The binder covers a patch of loops and helix edges on a TlpA family protein disulfide reductase from Bacillales. An exposed tryptophan and a proline lie there among aliphatic and polar side chains.

Target sequence: MTACGSNTNDKTSKYGFEKTDIQGETIGLSEEKPTLIYFMAAWCPTCVGGEKVFAELHKQYGDKVQLITVDIDPSVDTKEQLKKFQQKYGGNWPHVIDENQEMAKKFQVKQLEEVSLINLKGEQVFRGVNPSLEELQEALANEGVTR

Starting binder sequence: DPLNPDLPYAIFPKDENGEVYMVPFFDKDGDLLEYYEFPPDQLLTDKEAKKLAKEYFKEIGVKKYVQYNFSLN

The two are predicted to dock like this:
């Protein structure tokens, strides 16, 4: 018997995780707001657009959504390279090196530029490749999150 | 640093079938020089991606470079 139905960040749950970001902070799914996760690589030239979309979402939504950028090529990208990417194109939200591609496997990522939205129940309610700002705004609205 | 070999380099991201859908090229400092994207019906084999990199670096006068692969499990 589970103690409550909201233990969505348990590592044994489908999309739950615990990671240390490049600033040293422990992060995972939120119990208070939905989580948008961007799977990319700092070396990837086509990945800049998605990071800029996240920067605009950050500006528009603030604390109403948790944003996380995940670098899925630890064999090429270092913490310092991801930090440089964050500073140039992103903003003040967690950025994570996906050691051993653990998150990419858990989220069944098939290509760079994938974005996943996880609701408060721990369910994936959106998945897309290089989604537009408008597509992500609609996905958030479907989950009851507005600017 | 093996991730930064002080040489120009190319990266070959591969899809589920092992085919290359993009090839970015970088100088020795890690700055992007050029990249090519391929539509789904024109993806490169590993051999074709290696040939592209050889031709690209030859054209810009680079004699020594490194190649990296990227794939998802």
């Amino acid at each position: 018997m589970t103690a409550c139905g909201s233990n969505t960040n348990d590592k044994t749950s489908k999309y739950g995780f615990e990671k240390t970001d490049i600033q040293g902070e422990t992060i995972g799914l939120s119990e208070e707001k939905p989580t948008l996760i961007y799977f990319m690589a700092a070396w990837c030239p086509t990945c800049v657009g998605g990071e800029k979309v996240f920067a605009e979402l950050h500006k528009q939504y603030g604390d109403k959504v948790q944003l996380i950028t995940v670098d899925i090529d630890p064999s090429v990208d270092t913490k310092e390279q991801l930090k440089k990417f964050q500073q140039k194109y992103g903003g003040n939200w967690p950025h994570v090196i996906d050691e051993n591609q653990e998150m990419a496997k858990k989220f069944q990522v098939k290509q760079l530029e994938e974005v996943s939205l996880i609701n408060l129940k721990g369910e994936q309610v959106f998945r897309g490749v290089n989604p537009s700002l408008e597509e992500l705004q609609e996905a958030l609205a479907n989950e009851g999150v507005t600017r | 640093d093996p991730l930064n070999p002080d040489l120009p380099y190319a990266i070959f991201p591969k899809d589920e079938n092992g085919e290359v859908y993009m090839v970015p090229f970088f100088d020795k400092d890690g700055d992007l020089l050029e990249y090519y994207e391929f539509p789904p019906d024109q993806l490169l084999t590993d051999k074709e991606a290696k040939k592209l990199a050889k031709e690209y670096f030859k054209e810009i006068g680079v004699k020594k470079y490194v190649q990296y692969n990227f794939s998802l499990n």

The structures and binding effects described here, however plausible, are computed predictions and have not been measured. Each candidate is compared with the parent sequence, the best design up to that point. Mutations are always in the binder, and target residues are identified as such.

Does I11->W + F26->I + F70->N give better predicted affinity than the parent sequence has? All three original residues touch target W43, and F70 also meets target I72, D73 and L112.

Prediction: No, far poorer affinity. No reliable binding pose emerges. Removing two aromatic rings and enlarging a third side chain probably disrupts the hydrophobic seat for W43.

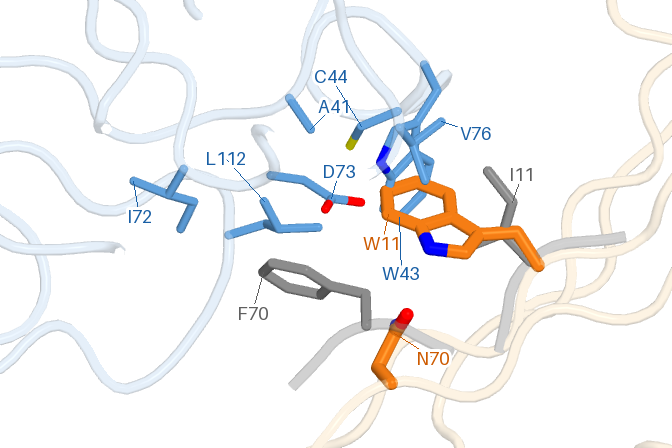
F70->N and I11->W laid onto the parent's pose near target W43, I72 and L112, with old side chains gray, new ones orange and target residues blue. In every panel, a dashed line is a polar contact in that particular model; the text goes by what most predictions agree on, which may be fewer bonds.

Would you expect E16->R + L72->R to loosen the binder's hold? E16 has no steady partner, while L72 lies against target I72, V109, K110 and Q111.

Prediction: Yes, it loosens greatly. R16 reaches target K110, and R72 hydrogen-bonds to target Q101 but leaves I72 and Q111. Lost hydrophobic packing and two positive charges near K110 may both hurt.

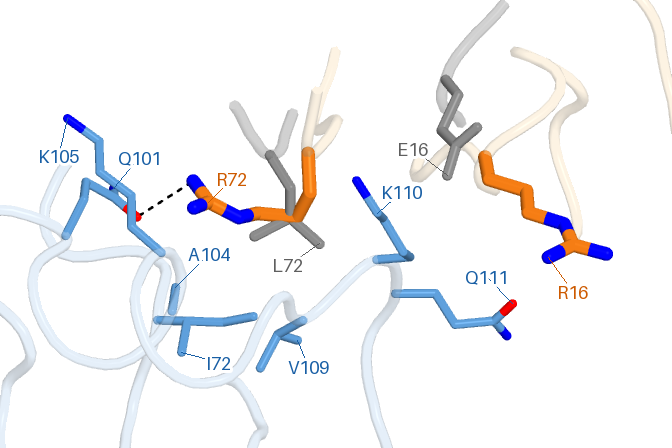
L72->R and E16->R with target I72, Q101, V109 and K110.

Would dropping P24->K + Y35->V + E37->Q from the panel mean missing a better binder? P24 touches target W43 and P45, Y35 touches target P45 and T46, and E37 meets T46.

Prediction: No, drop it; binding declines sharply. The model finds no dependable arrangement. A long, charged lysine and a short valine may cover P45 poorly.

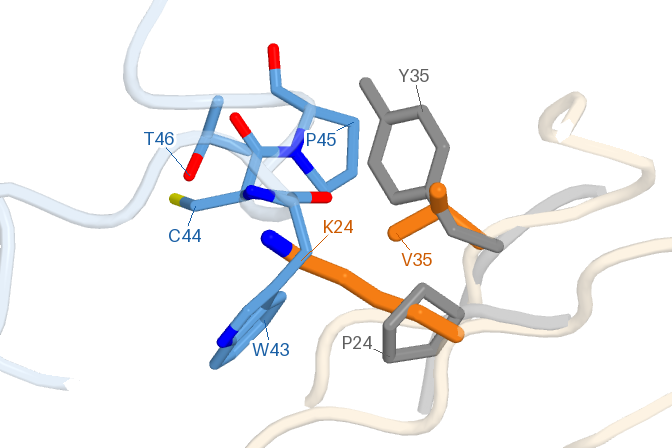
P24->K and Y35->V laid onto the parent's pose beside target W43, P45 and T46.

Does L3->I + P13->V + L72->Y improve modelled affinity? L3 rests on target S75 and V76, P13 on target W43, and L72 between target I72 and V109 to Q111.

Prediction: No, poorer affinity. Most packing survives, and I3 and Y72 hydrogen-bond to the backbone of target S75 and L112, respectively. Binder Y68 loses target V76 and binder S71 loses target Q101, but the contacts give no clear explanation.

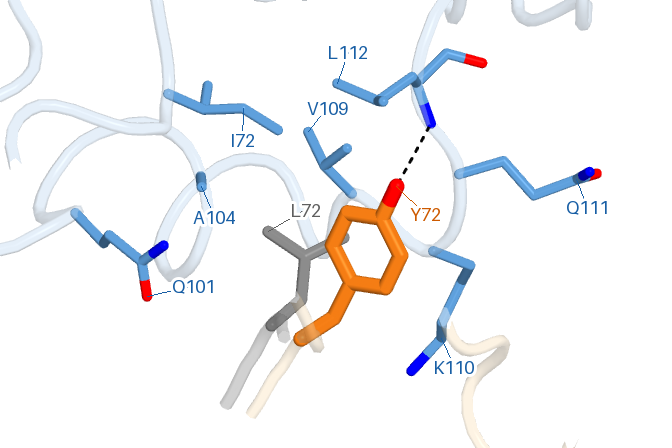
L72->Y with target I72, V109, K110, Q111 and L112.

Should I11->R + F70->Y + N73->L be expected to weaken the grip? I11 and F70 sit against target W43, F70 also reaches target I72, D73 and L112, and N73 grazes target Q101 and K105.

Prediction: Yes, it weakens greatly. R11 touches target W43 and V76, and L73 meets K105, but Y70 retains only W43. Arginine's charge beside the tryptophan may unsettle the whole cluster.

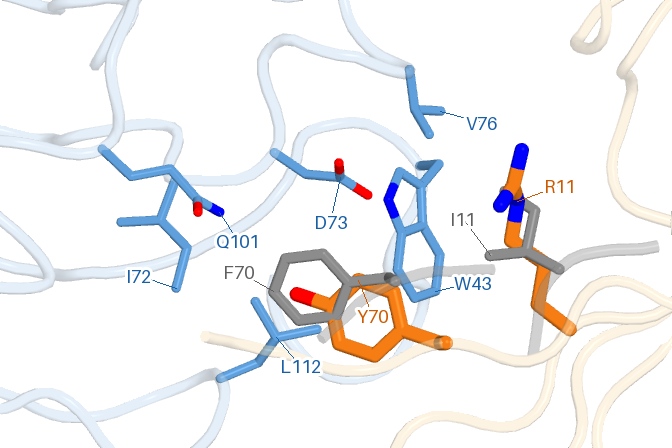
F70->Y and I11->R with target W43, I72, V76 and L112.

Would skipping E16->Q + M22->F + F70->Y mean missing a better binder? E16 lacks a regular contact, M22 lies on target P45, and F70 spans target W43, I72, D73 and L112.

Prediction: No, skip it; binding falls steeply. No convincing complex forms. A rigid ring may fit against P45 less well than flexible methionine, though that mutation is not isolated.

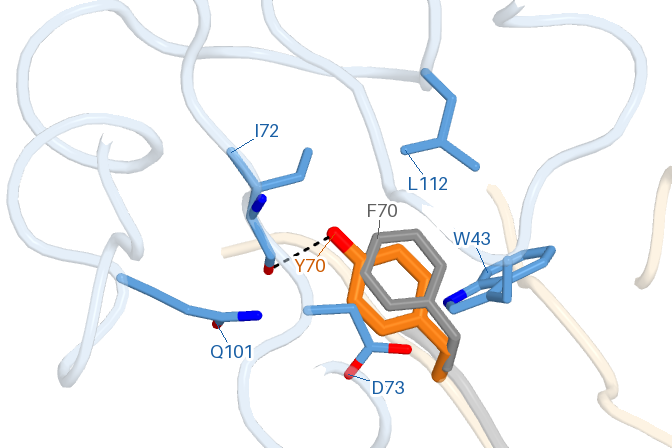
F70->Y with target W43, I72, D73 and L112.

Does P13->R + Y35->D raise predicted affinity? P13 contacts target W43, and Y35 covers target P45 and T46.

Prediction: No, affinity is far poorer. The binder's placement becomes uncertain. Both mutations put charges on largely nonpolar surface, where shedding water is probably costly.

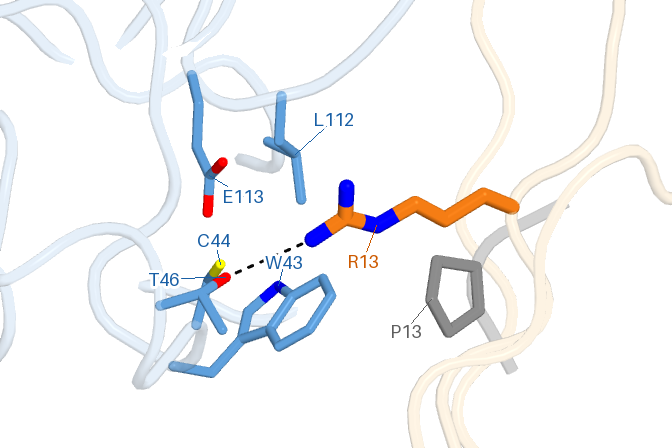
P13->R with target W43, C44 and L112.

Would you expect P13->F + M22->Q + F70->M to loosen the hold? P13 and F70 flank target W43, and M22 meets target P45.

Prediction: Yes, it loosens greatly, leaving no trustworthy pose. Two replacements are still hydrophobic, so shape may matter here, as may the polar glutamine facing P45.

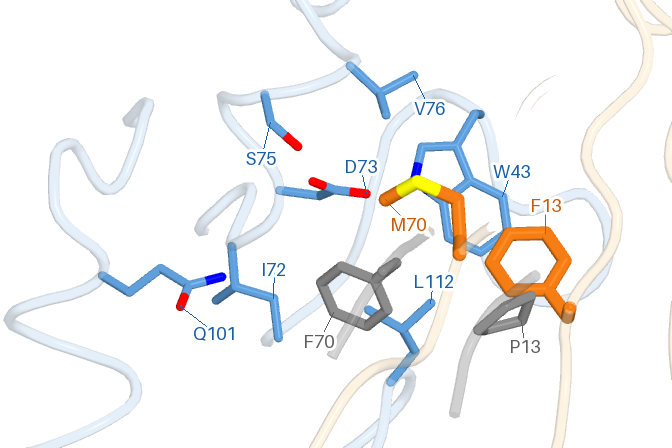
F70->M and P13->F with target W43, I72 and L112.

Would leaving out L3->Y + P24->A cost us a better binder? L3 touches target S75 and V76, and P24 touches target W43 and P45.

Prediction: No, it binds about the same, and the parent stays. Y3 keeps V76, while A24 only brushes its partners. New contacts from binder P2 to target T78 and binder Y21 to target Q111 and L112 may compensate.

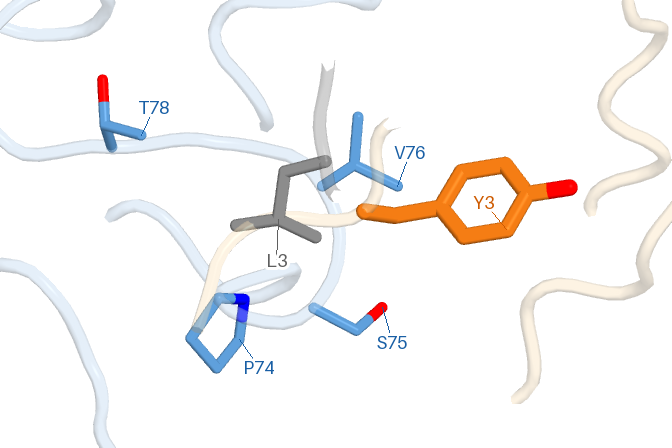
L3->Y with target S75, V76 and T78.

Does F26->D + F70->M give better computed affinity? Both phenylalanines lie against target W43.

Prediction: No, far poorer affinity. No credible binding geometry appears. The likely cause is that W43 loses two aromatic neighbors, one of them to a charged group.

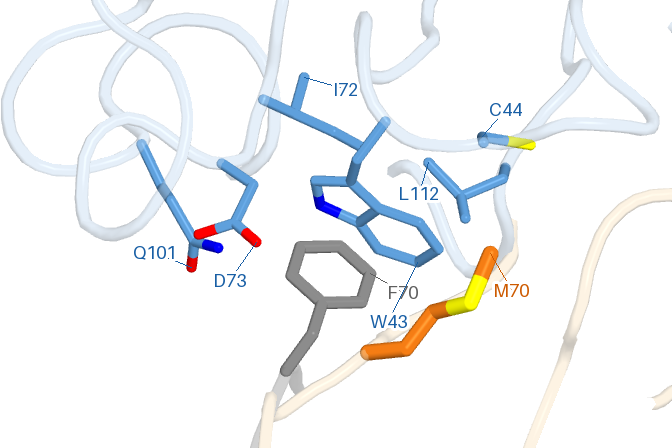
F70->M laid onto the parent's pose near target W43, I72 and L112.

Would you expect D1->S + E37->K + P39->E to loosen the binder's hold? D1 and P39 have no steady partners, and E37 rests on target T46.

Prediction: No, it tightens it, and this becomes the parent sequence. S1 skims target S75, K37 skims T46, and E39 stays clear. Elsewhere, binder E16 gains target K110, while binder Y21 meets target Q111 and hydrogen-bonds to the backbone of target L112. The benefit may be indirect and cannot be assigned to one mutation.

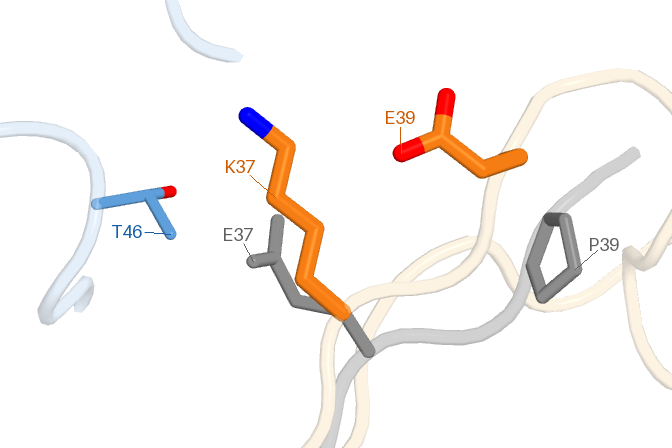
E37->K and P39->E with target T46.

Would dropping E16->D + F26->W mean missing a better binder? E16 now forms a salt bridge with target K110, and F26 touches target W43.

Prediction: No, it binds about the same and is not carried forward. D16 keeps the salt bridge and W26 keeps the tryptophan contact, suggesting that preserving each side chain's chemistry is enough here.

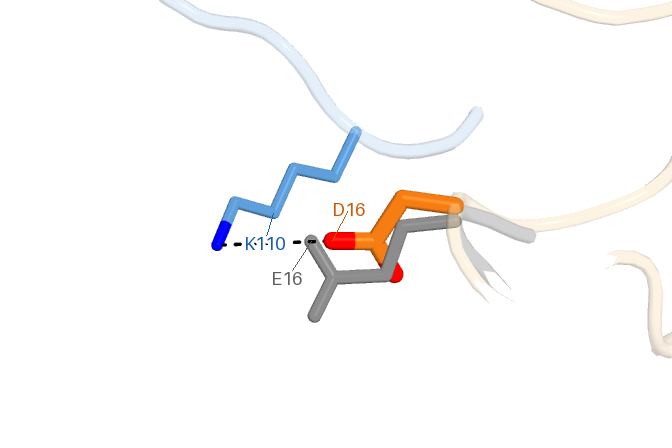
E16->D with target K110.

Does P13->F + D15->S + L32->V improve on the parent's predicted affinity? P13 meets target W43, D15 grazes target K110, and L32 lies on target P45.

Prediction: No, far poorer affinity. The complex cannot be modelled with confidence. This is another steep loss involving F13, which hints that a large ring crowds W43.

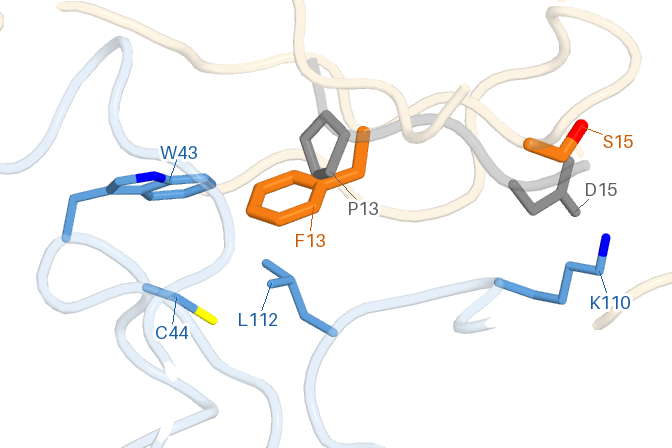
P13->F and D15->S with target W43 and K110.

Should D15->E + P24->S + L72->A be expected to weaken the grip? D15 is just within reach of target K110, P24 touches target W43 and P45, and L72 covers target I72 and V109 to Q111.

Prediction: Yes, it weakens greatly, and no settled pose remains. Alanine is probably too short to replace leucine's packing, and serine adds polarity beside W43.

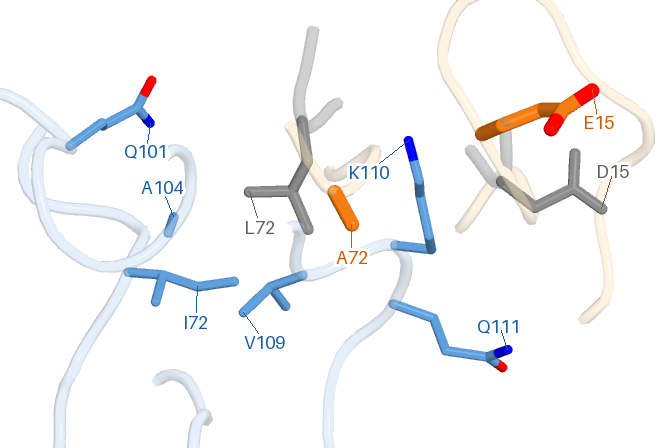
L72->A and D15->E with target I72, V109, K110 and Q111.

Would passing over K14->E + F70->Y mean missing a better binder? K14 brushes target K110, and F70 contacts target W43, I72, D73 and L112.

Prediction: No, it binds about the same, so the parent stays. E14 remains marginal, while Y70 keeps all four partners and hydrogen-bonds to the backbone of target I72. Tyrosine thus looks tolerable, and its earlier losses may stem from the accompanying mutations.

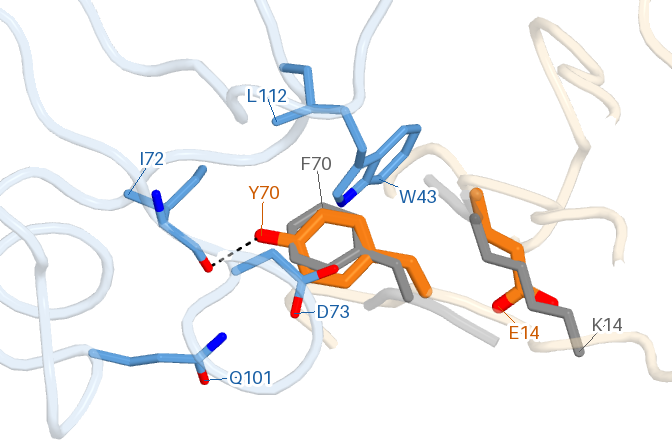
F70->Y and K14->E with target W43, I72, D73 and L112.

Does P24->D + F70->W give better modelled affinity? Both original residues touch target W43, and P24 also meets target P45.

Prediction: No, far poorer affinity. D24 stays against these nonpolar rings, probably a poor setting for a charge. W70 hydrogen-bonds to target D73 but loses W43, and binder M22 loses P45.

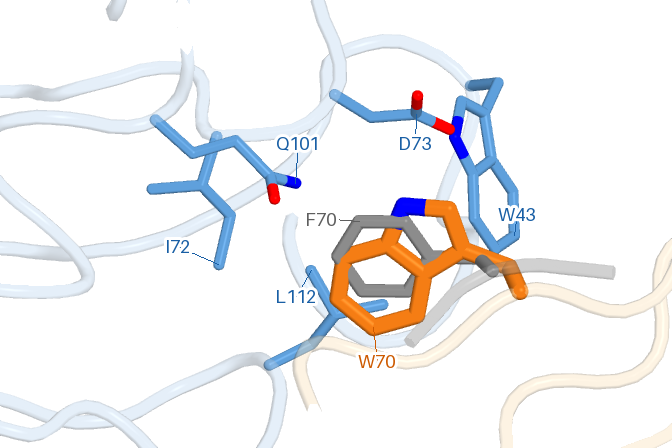
F70->W with target W43, I72, D73 and L112.

Would you expect L3->Y + L32->R to loosen the hold? L3 touches target V76 and shares a backbone hydrogen bond with target S75, while L32 rests on target P45.

Prediction: Yes, it loosens. Y3 makes only glancing contact, R32 stays on P45, and binder E16 and Y21 lose their contacts along target K110 to L112. Since Y3 was tolerated in an earlier parent, arginine is the likelier culprit, though this is uncertain.

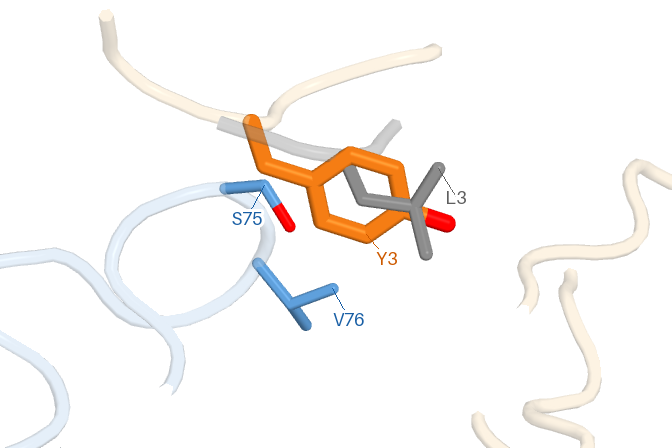
L3->Y with target S75 and V76.

Would dropping P2->K + K14->F mean missing a better binder? P2 touches target T78, and K14 grazes target K110.

Prediction: Yes, keep it; it binds better and becomes the parent sequence. K2 lies along target S75, V76 and T78 and hydrogen-bonds to the backbone of target P74 and V76. The backbone of binder S1 bonds to target Q81, while F14 remains peripheral. Replacing proline frees a backbone NH, which may help the tail attach, although neither mutation is tested alone.

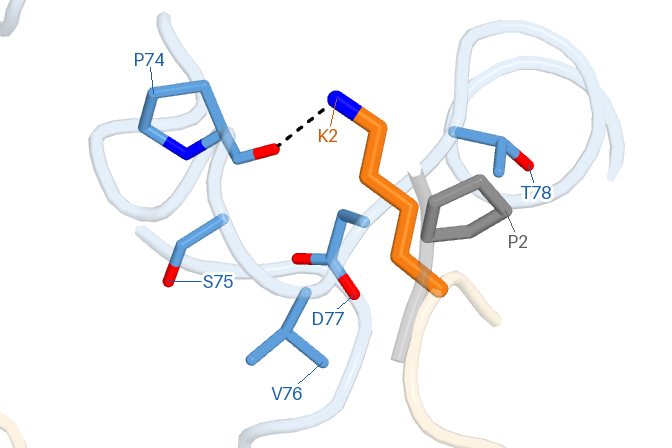
P2->K with target P74, S75, V76 and T78.

Does F14->P + E16->S give better predicted affinity? F14 skims target K110, and E16 lies against it.

Prediction: No, poorer affinity. P14 makes little contact, and S16 keeps K110 while its backbone bonds to target Q111. Binder Y21 trades target Q111 and L112 for a hydrogen bond to target E113. That shift, the lost negative charge or proline's strain on the strand could be responsible.

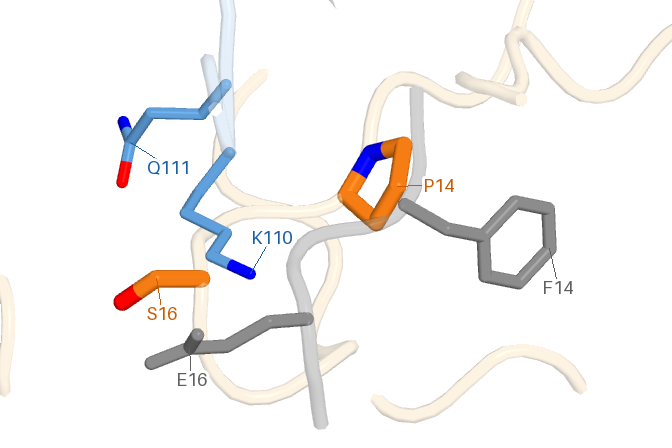
E16->S and F14->P with target K110 and Q111.

The best design carries D1->S + P2->K + K14->F + E37->K + P39->E. It is predicted to bind far better than the starting binder, with a confidently modelled interface.

Final binder sequence: SKLNPDLPYAIFPFDENGEVYMVPFFDKDGDLLEYYKFEPDQLLTDKEAKKLAKEYFKEIGVKKYVQYNFSLN

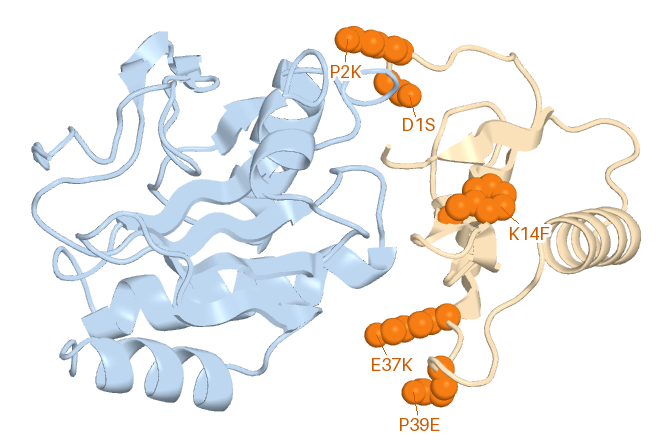
The whole final complex, with the target pale blue, the binder pale orange and side chains that differ from the start as orange spheres.

What does this target want from a binder? The predictions favor a close-fitting nonpolar surface around target W43 and P45. Binder I11, P13, P24, F26 and F70 surround the tryptophan, while M22, L32 and Y35 cover the proline. Positions 26 and 70 appear to need aromatic rings, with tryptophan tolerated at 26 and tyrosine at 70. Compact side chains suit 13 and 24, and leucine suits 72, against target I72 and V109.

At the edges, the predictions favor an acidic residue at binder position 16 near target K110, Y21 bonded to the backbone of target L112, and an S1 and K2 tail attached along target P74 to Q81. They argue against charges facing W43 or P45, bulk at position 13, and trading hydrophobic packing for an extra hydrogen bond. Because every candidate combines mutations, these preferences for individual positions remain inferences.